# Side-Chain Swaps in a Nanobody Against a Pyridoxamine 5'-Phosphate Oxidase Family Protein

The target is a pyridoxamine 5'-phosphate oxidase family protein from Actinomycetes.

Target sequence: MTSPPFDIDAFLGRPLTARVATDGPTVRPVWFLWEEGAFWILTGPWTKLFHRVSAEPRLALVVDVCDIDTGLVRQVIARGRAELVPFDVARGRRKLVRYLGPDESRWDARFVHYLRDDPQARGTVWLRLTPSSLTAHDLSYAVLEDAESTPTLLNLNG

Starting nanobody, numbered sequentially along the chain: DVQLQESGGGSVQAGGSLTLSCTASGLFVSYQPMGWYRQAPGKERELIATITDGGTTDYKDSVQGRFIITRDNTGDNTKSTVTLQMNRLKPEDTAVYYCNTLVPDSGEQTWGQGTRVTVSS

Backbone model:
């Protein structure tokens, strides 16, 4: 019963968007890292997310994919309490590698800004969510073969 | 929330100059990177110039050497003014020009209403 239907760490390692639900109701898309059994979301006082979790730290999030070409449908749903922890530049860089690729010389300078300056003076923090509940669903379905394909010659030998 | 106001658009003859201004307001807005986009009729909106809070600039090749982006963070972290000096304007520069901010942690962008620039031959 504890075995997940797919490799959760591999799934959450992809550069996917999480949809974060907070008190309200409100929901918003965010980039994230999945590390150390937790979701790490960059935030600060300039965001609505920061203010909402400061007032009410309970939140939920979903990360999902849906691919009509292959029928792949997978979801990870997490619930827990947000913790605001000091910003860590090294983790920030790993997030940017995830979403912008490994060649930092190609990064838009606007993203690099948050790695170089004094993030404490700007109020930059990590929102850390260590899930109290983590559920994975595989809802994948079969995609029918192309009915218009010419029948393949018998593959009797092989 | 961040709010943006563009101004300075108008009509000018080819070879002329215009200065666009964008006033941004909001908590910690002076730390947000800012940029100018433009959208010509029937075309996609394109990023043409960016500036960080530290003053680092970048330009699209089509405007490099003709357009200059500058920024004034008046010492108050709730306001920032960004200026786009446009020189040697061409009819191809005719577009609606948009100022924006980008929040890198989510890709959230805030846009102004746009200001129209028309360059006649």
């Amino acid at each position: 019963m504890t075995s997940p239907p797919f490799d959760i760490d591999a799934f959450l390692g992809r550069p996917l968007t999480a949809r974060v639900a907070t008190d309200g109701p409100t929901v918003r898309p965010v980039w994230f890292l999945w590390e150390e059994g937790a979701f790490w979301i960059l935030t600060g006082p300039w965001t609505k997310l920061f203010h909402r979790v400061s007032a009410e730290p309970r939140l939920a999030l979903v990360v999902d994919v849906c691919d009509i070409d292959t029928g792949l449908v997978r979801q990870v749903i997490a619930r827990g309490r947000a913790e605001l922890v000091p910003f860590d530049v090294a983790r920030g860089r790993r997030k940017l590698v995830r979403y912008l690729g490994p060649d930092e010389s190609r990064w838009d300078a606007r993203f690099v800004h948050y790695l170089r300056d004094d993030p404490q003076a700007r109020g930059t923090v990590w929102l850390r969510l260590t899930p109290s509940s983590l559920t994975a669903h595989d809802l994948s379905y079969a995609v029918l073969e192309d009915a218009e394909s010419t029948p393949t010659l018998l593959n009797l030998n092989g | 929330d961040v709010q943006l106001q563009e101004s300075g658009g108008g009509s000018v003859q080819a070879g002329g100059s215009l200065t666009l201004s964008c006033t941004a307001s909001g908590l910690f807005v002076s730390y947000q990177p800012m940029g100018w986009y433009r959208q010509a009729p029937g075309k996609e909106r394109e990023l043409i110039a960016t500036i960080t809070d530290g003053g680092t600039t970048d330009y699209k090749d089509s405007v490099q050497g003709r357009f200059i982006i500058t920024r004034d963070n008046t010492g108050d972290n709730t306001k920032s003014t960004v200026t786009l000096q446009m020189n040697r304007l061409k009819p191809e520069d005719t577009a609606v020009y948009y100022c924006n901010t980008l929040v890198p942690d989510s890709g959230e962008q805030t846009w102004g209403q746009g200001t129209r620039v028309t360059v006649s031959s």

Every structure and outcome here is an in silico prediction from a model of the interface, not a measurement.

## 1. D105F

Q: What happens when the binder's CDR3 takes the aromatic swap D105F?

A: The calculation disfavors it. D105 forms a backbone-to-backbone hydrogen bond with target W31 and rests against target L42. With phenylalanine, the model cannot place the binder confidently, perhaps because the ring fits poorly where the backbones meet. The starting design remains the current lead.

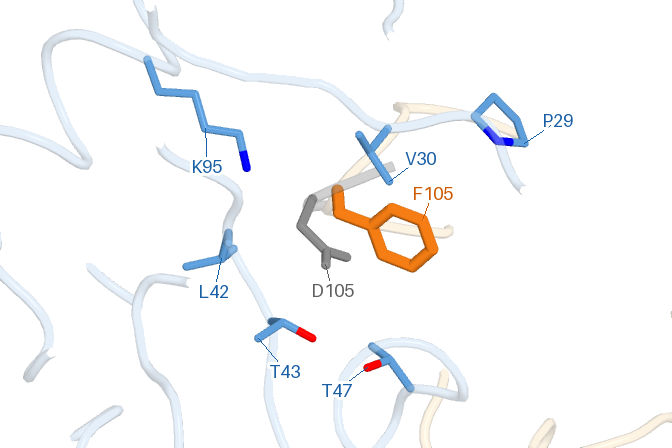
D105F near target L42, T47 and K95, with the old side chain gray, the new one orange and target residues blue. These views use one predicted model apiece and draw its polar contacts as dashes; some don't hold up in repeat predictions, and the text doesn't count them.

## 2. Q32F

Q: How does a ring fare in CDR1, with Q32F?

A: The prediction is essentially unchanged. Q32 has no consistent contact with the target, whereas F32 leans on target W46. Aromatic pairs often pack well, but this one brings no computed gain, so glutamine stays.

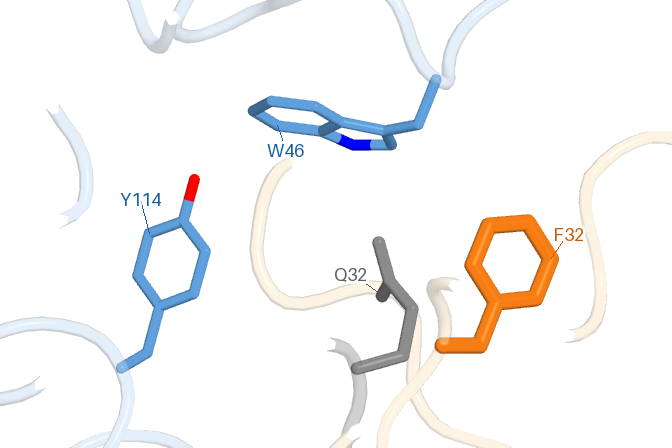
Q32F with target W46 and Y114.

## 3. V103E

Q: What does an acidic side chain do in CDR3, with V103E?

A: It is predicted to be tolerated, and no more. V103 lacks a steady partner, while E103 hydrogen-bonds to target W46. The cost of taking a carboxylate partly out of water may cancel that benefit. The swap is dropped.

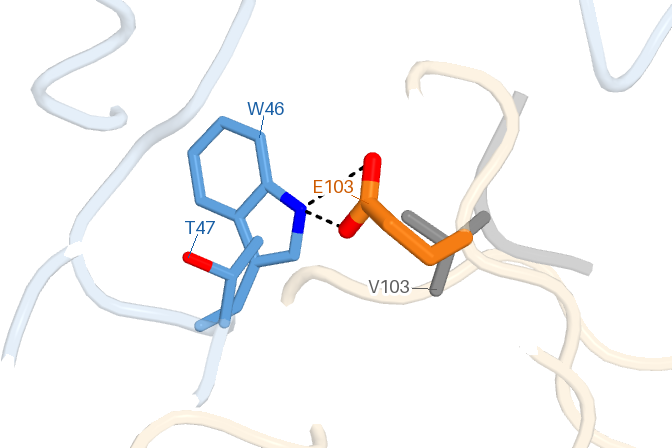
V103E with target W46 and T47.

## 4. D53S

Q: What follows from removing a CDR2 charge with D53S?

A: The variant finishes about level with the current lead. D53 has no regular contact at this stage. S53 hydrogen-bonds to target R122, and binder D58 gains a hydrogen bond to target H113. These additions do not move the prediction, and D53 stays.

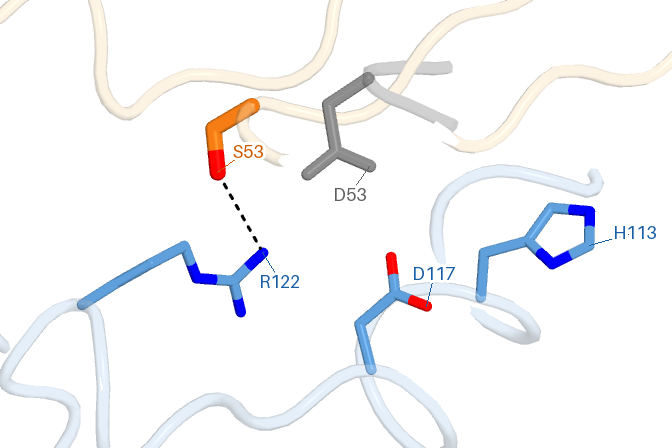
D53S with target H113, D117 and R122.

## 5. P33N

Q: How does CDR1 respond to P33N?

A: The modelled interface holds steady. Asparagine lies against target R110 just as proline does, suggesting that another compact residue can do this job. With nothing gained, proline is kept.

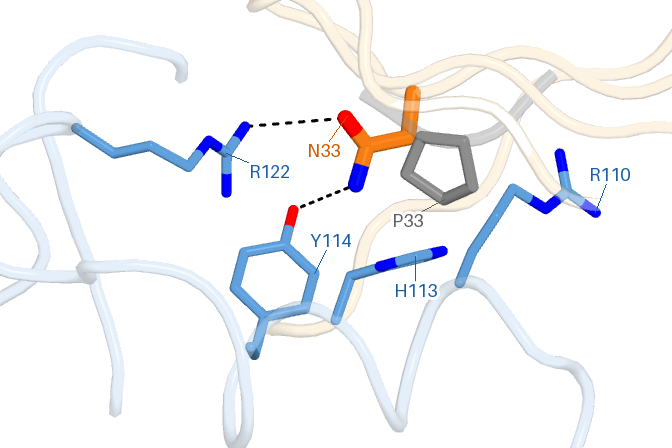
P33N with target R110, H113, Y114 and R122.

## 6. P104A

Q: What comes of trimming CDR3 with P104A?

A: The calculation shows no real preference. P104 sits against target Y114, and A104 touches both Y114 and F111. Proline's rigid ring seems dispensable, though a methyl group offers these aromatics little surface. The current lead stands.

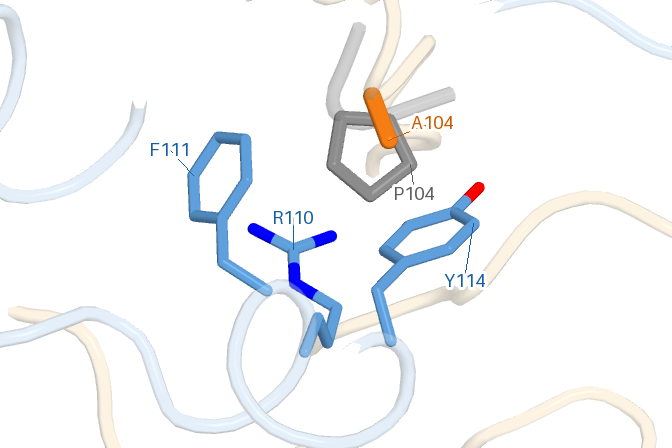
P104A with target R110, F111 and Y114.

## 7. N100Y

Q: How does N100Y, at the base of CDR3, compare?

A: It comes out behind in the prediction. N100 only grazes target R110, and tyrosine leaves the complex without a reliable pose. A larger side chain may not fit here, though that is an inference. Asparagine stays.

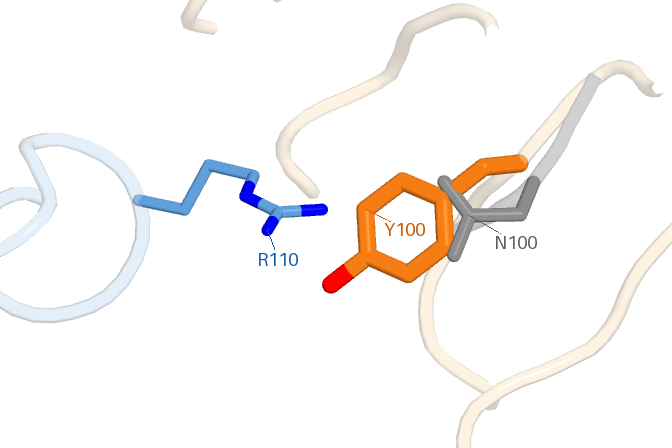
N100Y laid onto the earlier design's pose, with target R110.

## 8. D105K

Q: What if D105K reverses a charge in CDR3?

A: The variant is inferior by the score. Aspartate's backbone pairing with target W31 and its contact with target L42 give way to an uncertain placement. Lysine and phenylalanine differ chemically but are both larger than aspartate, so fit may matter more than charge. D105 is retained.

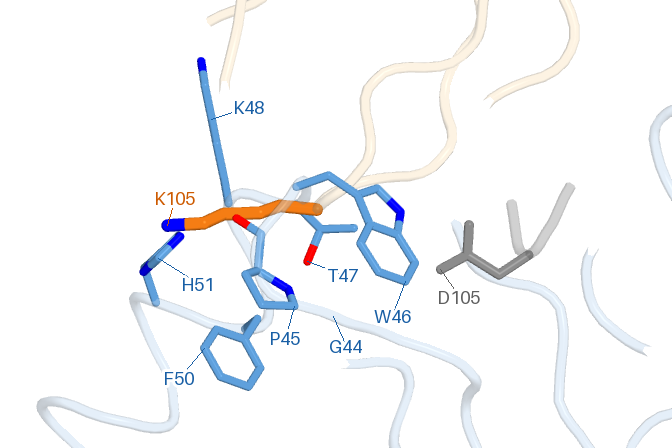
D105K laid onto the earlier design's pose, with target W46, T47, K48 and H51.

## 9. N100K

Q: And a flexible, basic residue at the base of CDR3, with N100K?

A: This swap is predicted to be damaging and is set aside. Where N100 lightly touches target R110, K100 yields no trustworthy pose. Charge repulsion could contribute, but neutral tyrosine also falls behind, so extra length is the simpler shared explanation.

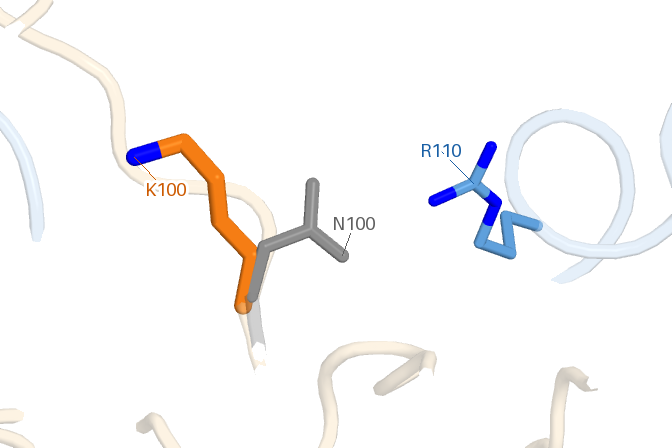
N100K laid onto the earlier design's pose, with target R110.

## 10. L102R

Q: What is the effect of L102R in CDR3?

A: The modelled interface deteriorates. L102 nestles against target R110 and F111, and with arginine the model no longer settles on a pose. The swap probably sacrifices hydrophobic packing while bringing a positive charge toward R110. Leucine remains.

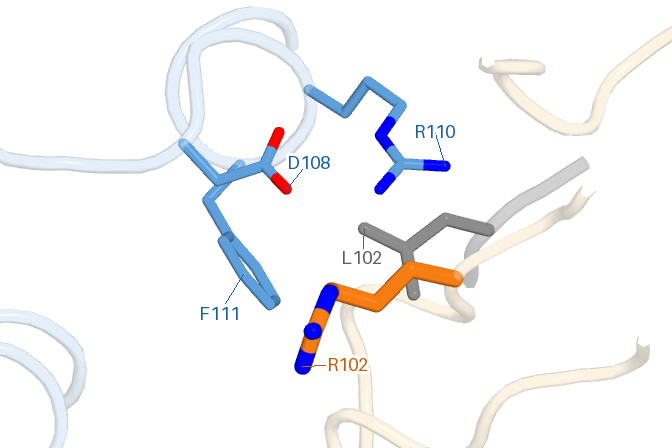
L102R with target D108, R110 and F111.

## 11. P33E

Q: What happens when P33E puts an acid in CDR1?

A: It is disfavored by the calculation and discarded. P33 rests on target R110, so glutamate might seem a natural salt-bridge partner, yet no dependable pose emerges. Since asparagine is tolerated, glutamate's extra length or its charge may be the difficulty.

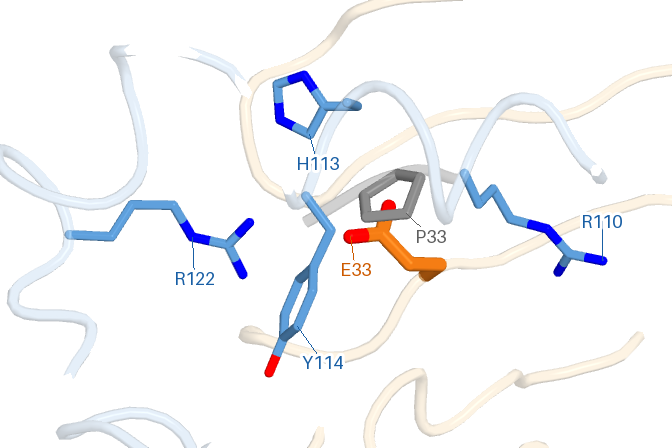
P33E with target R110, H113, Y114 and R122.

## 12. P104L

Q: How does a branched hydrocarbon fare in CDR3, with P104L?

A: It comes out far ahead in the prediction and becomes the current lead. Proline contacts target Y114, whereas leucine packs against both F111 and Y114. Binder D58 also gains a hydrogen bond to target H113.

Alanine reaches the same aromatics, and D53S produces the same hydrogen bond, both without benefit. The likely difference is that leucine's larger nonpolar surface covers the rings more fully.

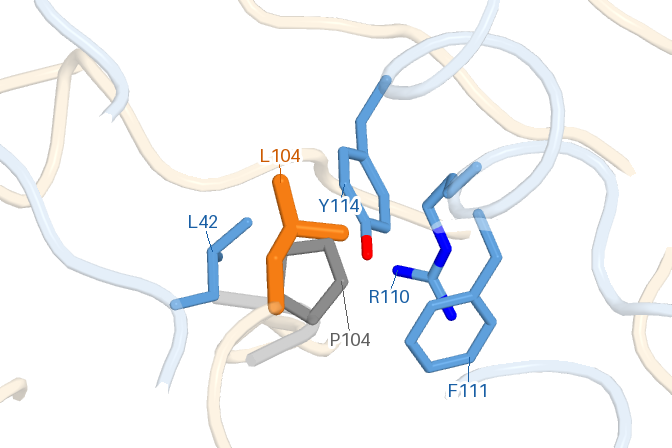
P104L with target L42, R110, F111 and Y114.

## 13. V103R

Q: With L104 in place, what does the neighbouring swap V103R do?

A: The calculation strongly favors it, and the current lead now carries both P104L and V103R. Valine has no lasting contact, and arginine merely brushes target T47, while binder D105 gains packing against target W46. The loop may sit differently, but these modest contacts do not explain so large a change.

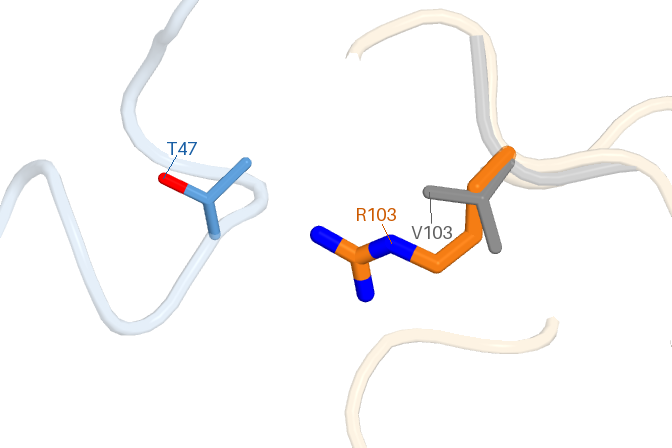
V103R with target T47.

## 14. Y31F

Q: What if Y31F removes a hydroxyl from CDR1?

A: The score is about the same. In the current lead, binder Y31 lies against target W46 and R122, and phenylalanine keeps both contacts. The ring appears to matter more than the hydroxyl. Tyrosine stays.

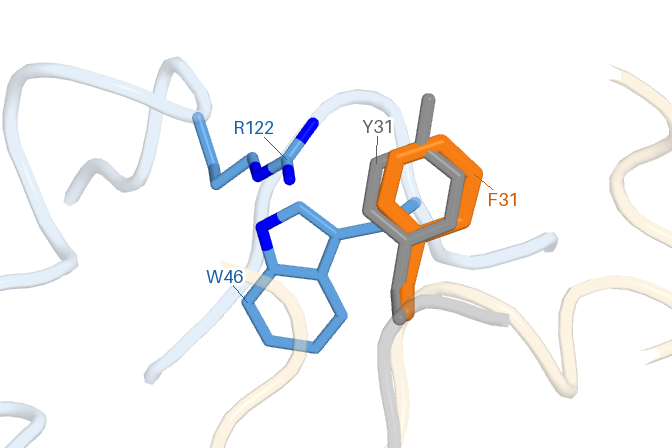
Y31F with target W46 and R122.

## 15. D105P

Q: How does the current lead respond to D105P in CDR3?

A: The modelled interface deteriorates sharply, and the swap is rejected. D105 pairs its backbone with target W31 and packs against target L42 and W46, while the proline variant cannot be positioned with confidence.

Proline restricts the backbone and has no amide hydrogen, which may explain the severity. Together with phenylalanine and lysine, it suggests that this site depends on a precise local geometry.

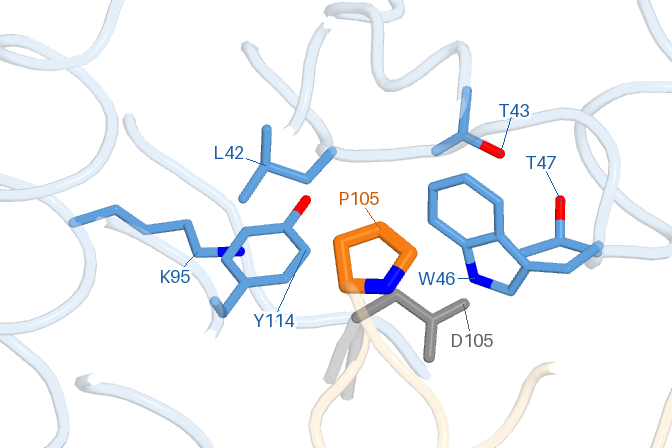
D105P with target L42, W46, T47 and Y114.

## 16. P33F

Q: What does a bulky ring do in CDR1, with P33F?

A: The variant is inferior by the score, so P33 stays. Phenylalanine keeps proline's contact with target R110 and adds target Y114, showing that more contact need not help. With asparagine tolerated and glutamate disfavored, the position seems to prefer compact, uncharged residues.

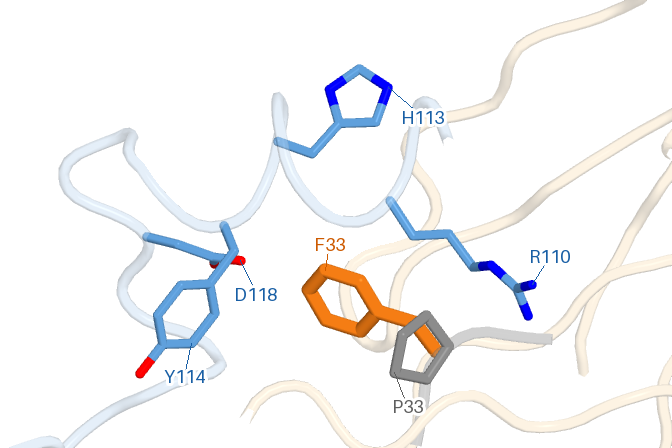
P33F with target R110, H113, Y114 and D118.

## 17. G54N

Q: What comes of adding a side chain in CDR2, with G54N?

A: It is predicted to be tolerated, without advantage. G54 skims target R122, and N54 makes only glancing contact with target D117 and R122. Binder R103 also comes near target R28, a like charge. Neither change registers overall, and glycine is kept.

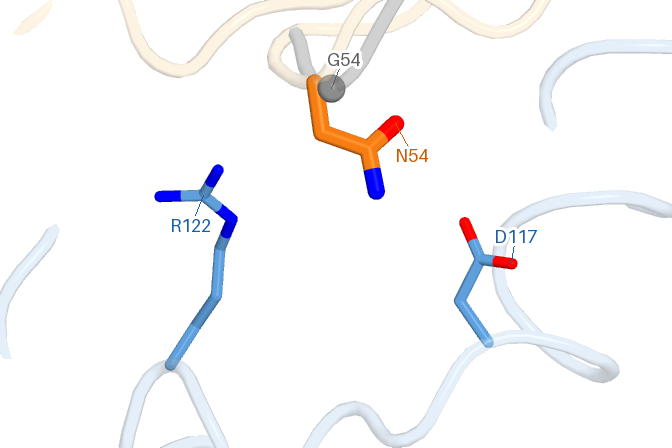
G54N with target D117 and R122.

## What the target wants from a binder

The best design carries P104L and V103R. It is far superior to the start by the score, and its interface is modelled with confidence.

Final sequence: DVQLQESGGGSVQAGGSLTLSCTASGLFVSYQPMGWYRQAPGKERELIATITDGGTTDYKDSVQGRFIITRDNTGDNTKSTVTLQMNRLKPEDTAVYYCNTLRLDSGEQTWGQGTRVTVSS

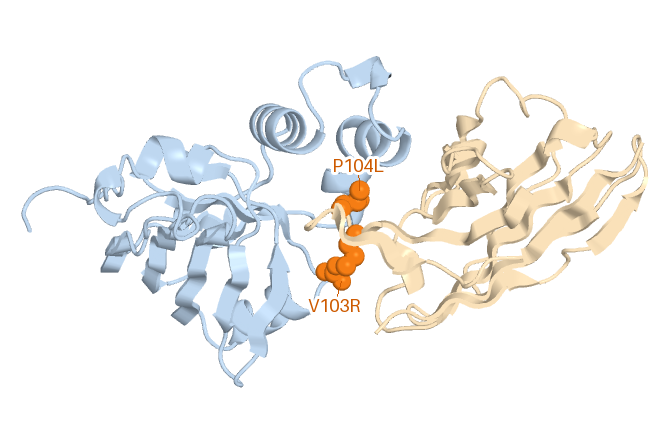
The final complex, with the target pale blue, the binder pale orange and side chains that differ from the start as orange spheres.

The predictions favor a hydrophobic core in CDR3, with binder L102 against target R110 and F111, and binder L104 against target F111 and Y114. They favor keeping D105, which, along with binder S106, hydrogen-bonds to target W31 through the backbone. The short, polar N100 suits its place, hydrogen-bonding to target R110 in the final model. Arginine is favored at binder position 103, for unclear reasons.

In CDR1, the predictions accept either tyrosine or phenylalanine at position 31, against target W46 and R122, and prefer a compact, neutral residue at 33. The untested binder F28 packs against target W46, T47, K48 and H51. In CDR2, D58 hydrogen-bonds to target H113 and D53 ends up in a salt bridge with target R122, though neither contact is shown to drive the gain.

The calculation disfavors larger residues at binder positions 33, 100 and 105, proline at 105, and arginine at 102. New contacts from positions 32, 53 and 54 make little difference. The clearest lesson from the predictions is to give target F111 and Y114 a substantial nonpolar partner while preserving the backbone pairing with target W31.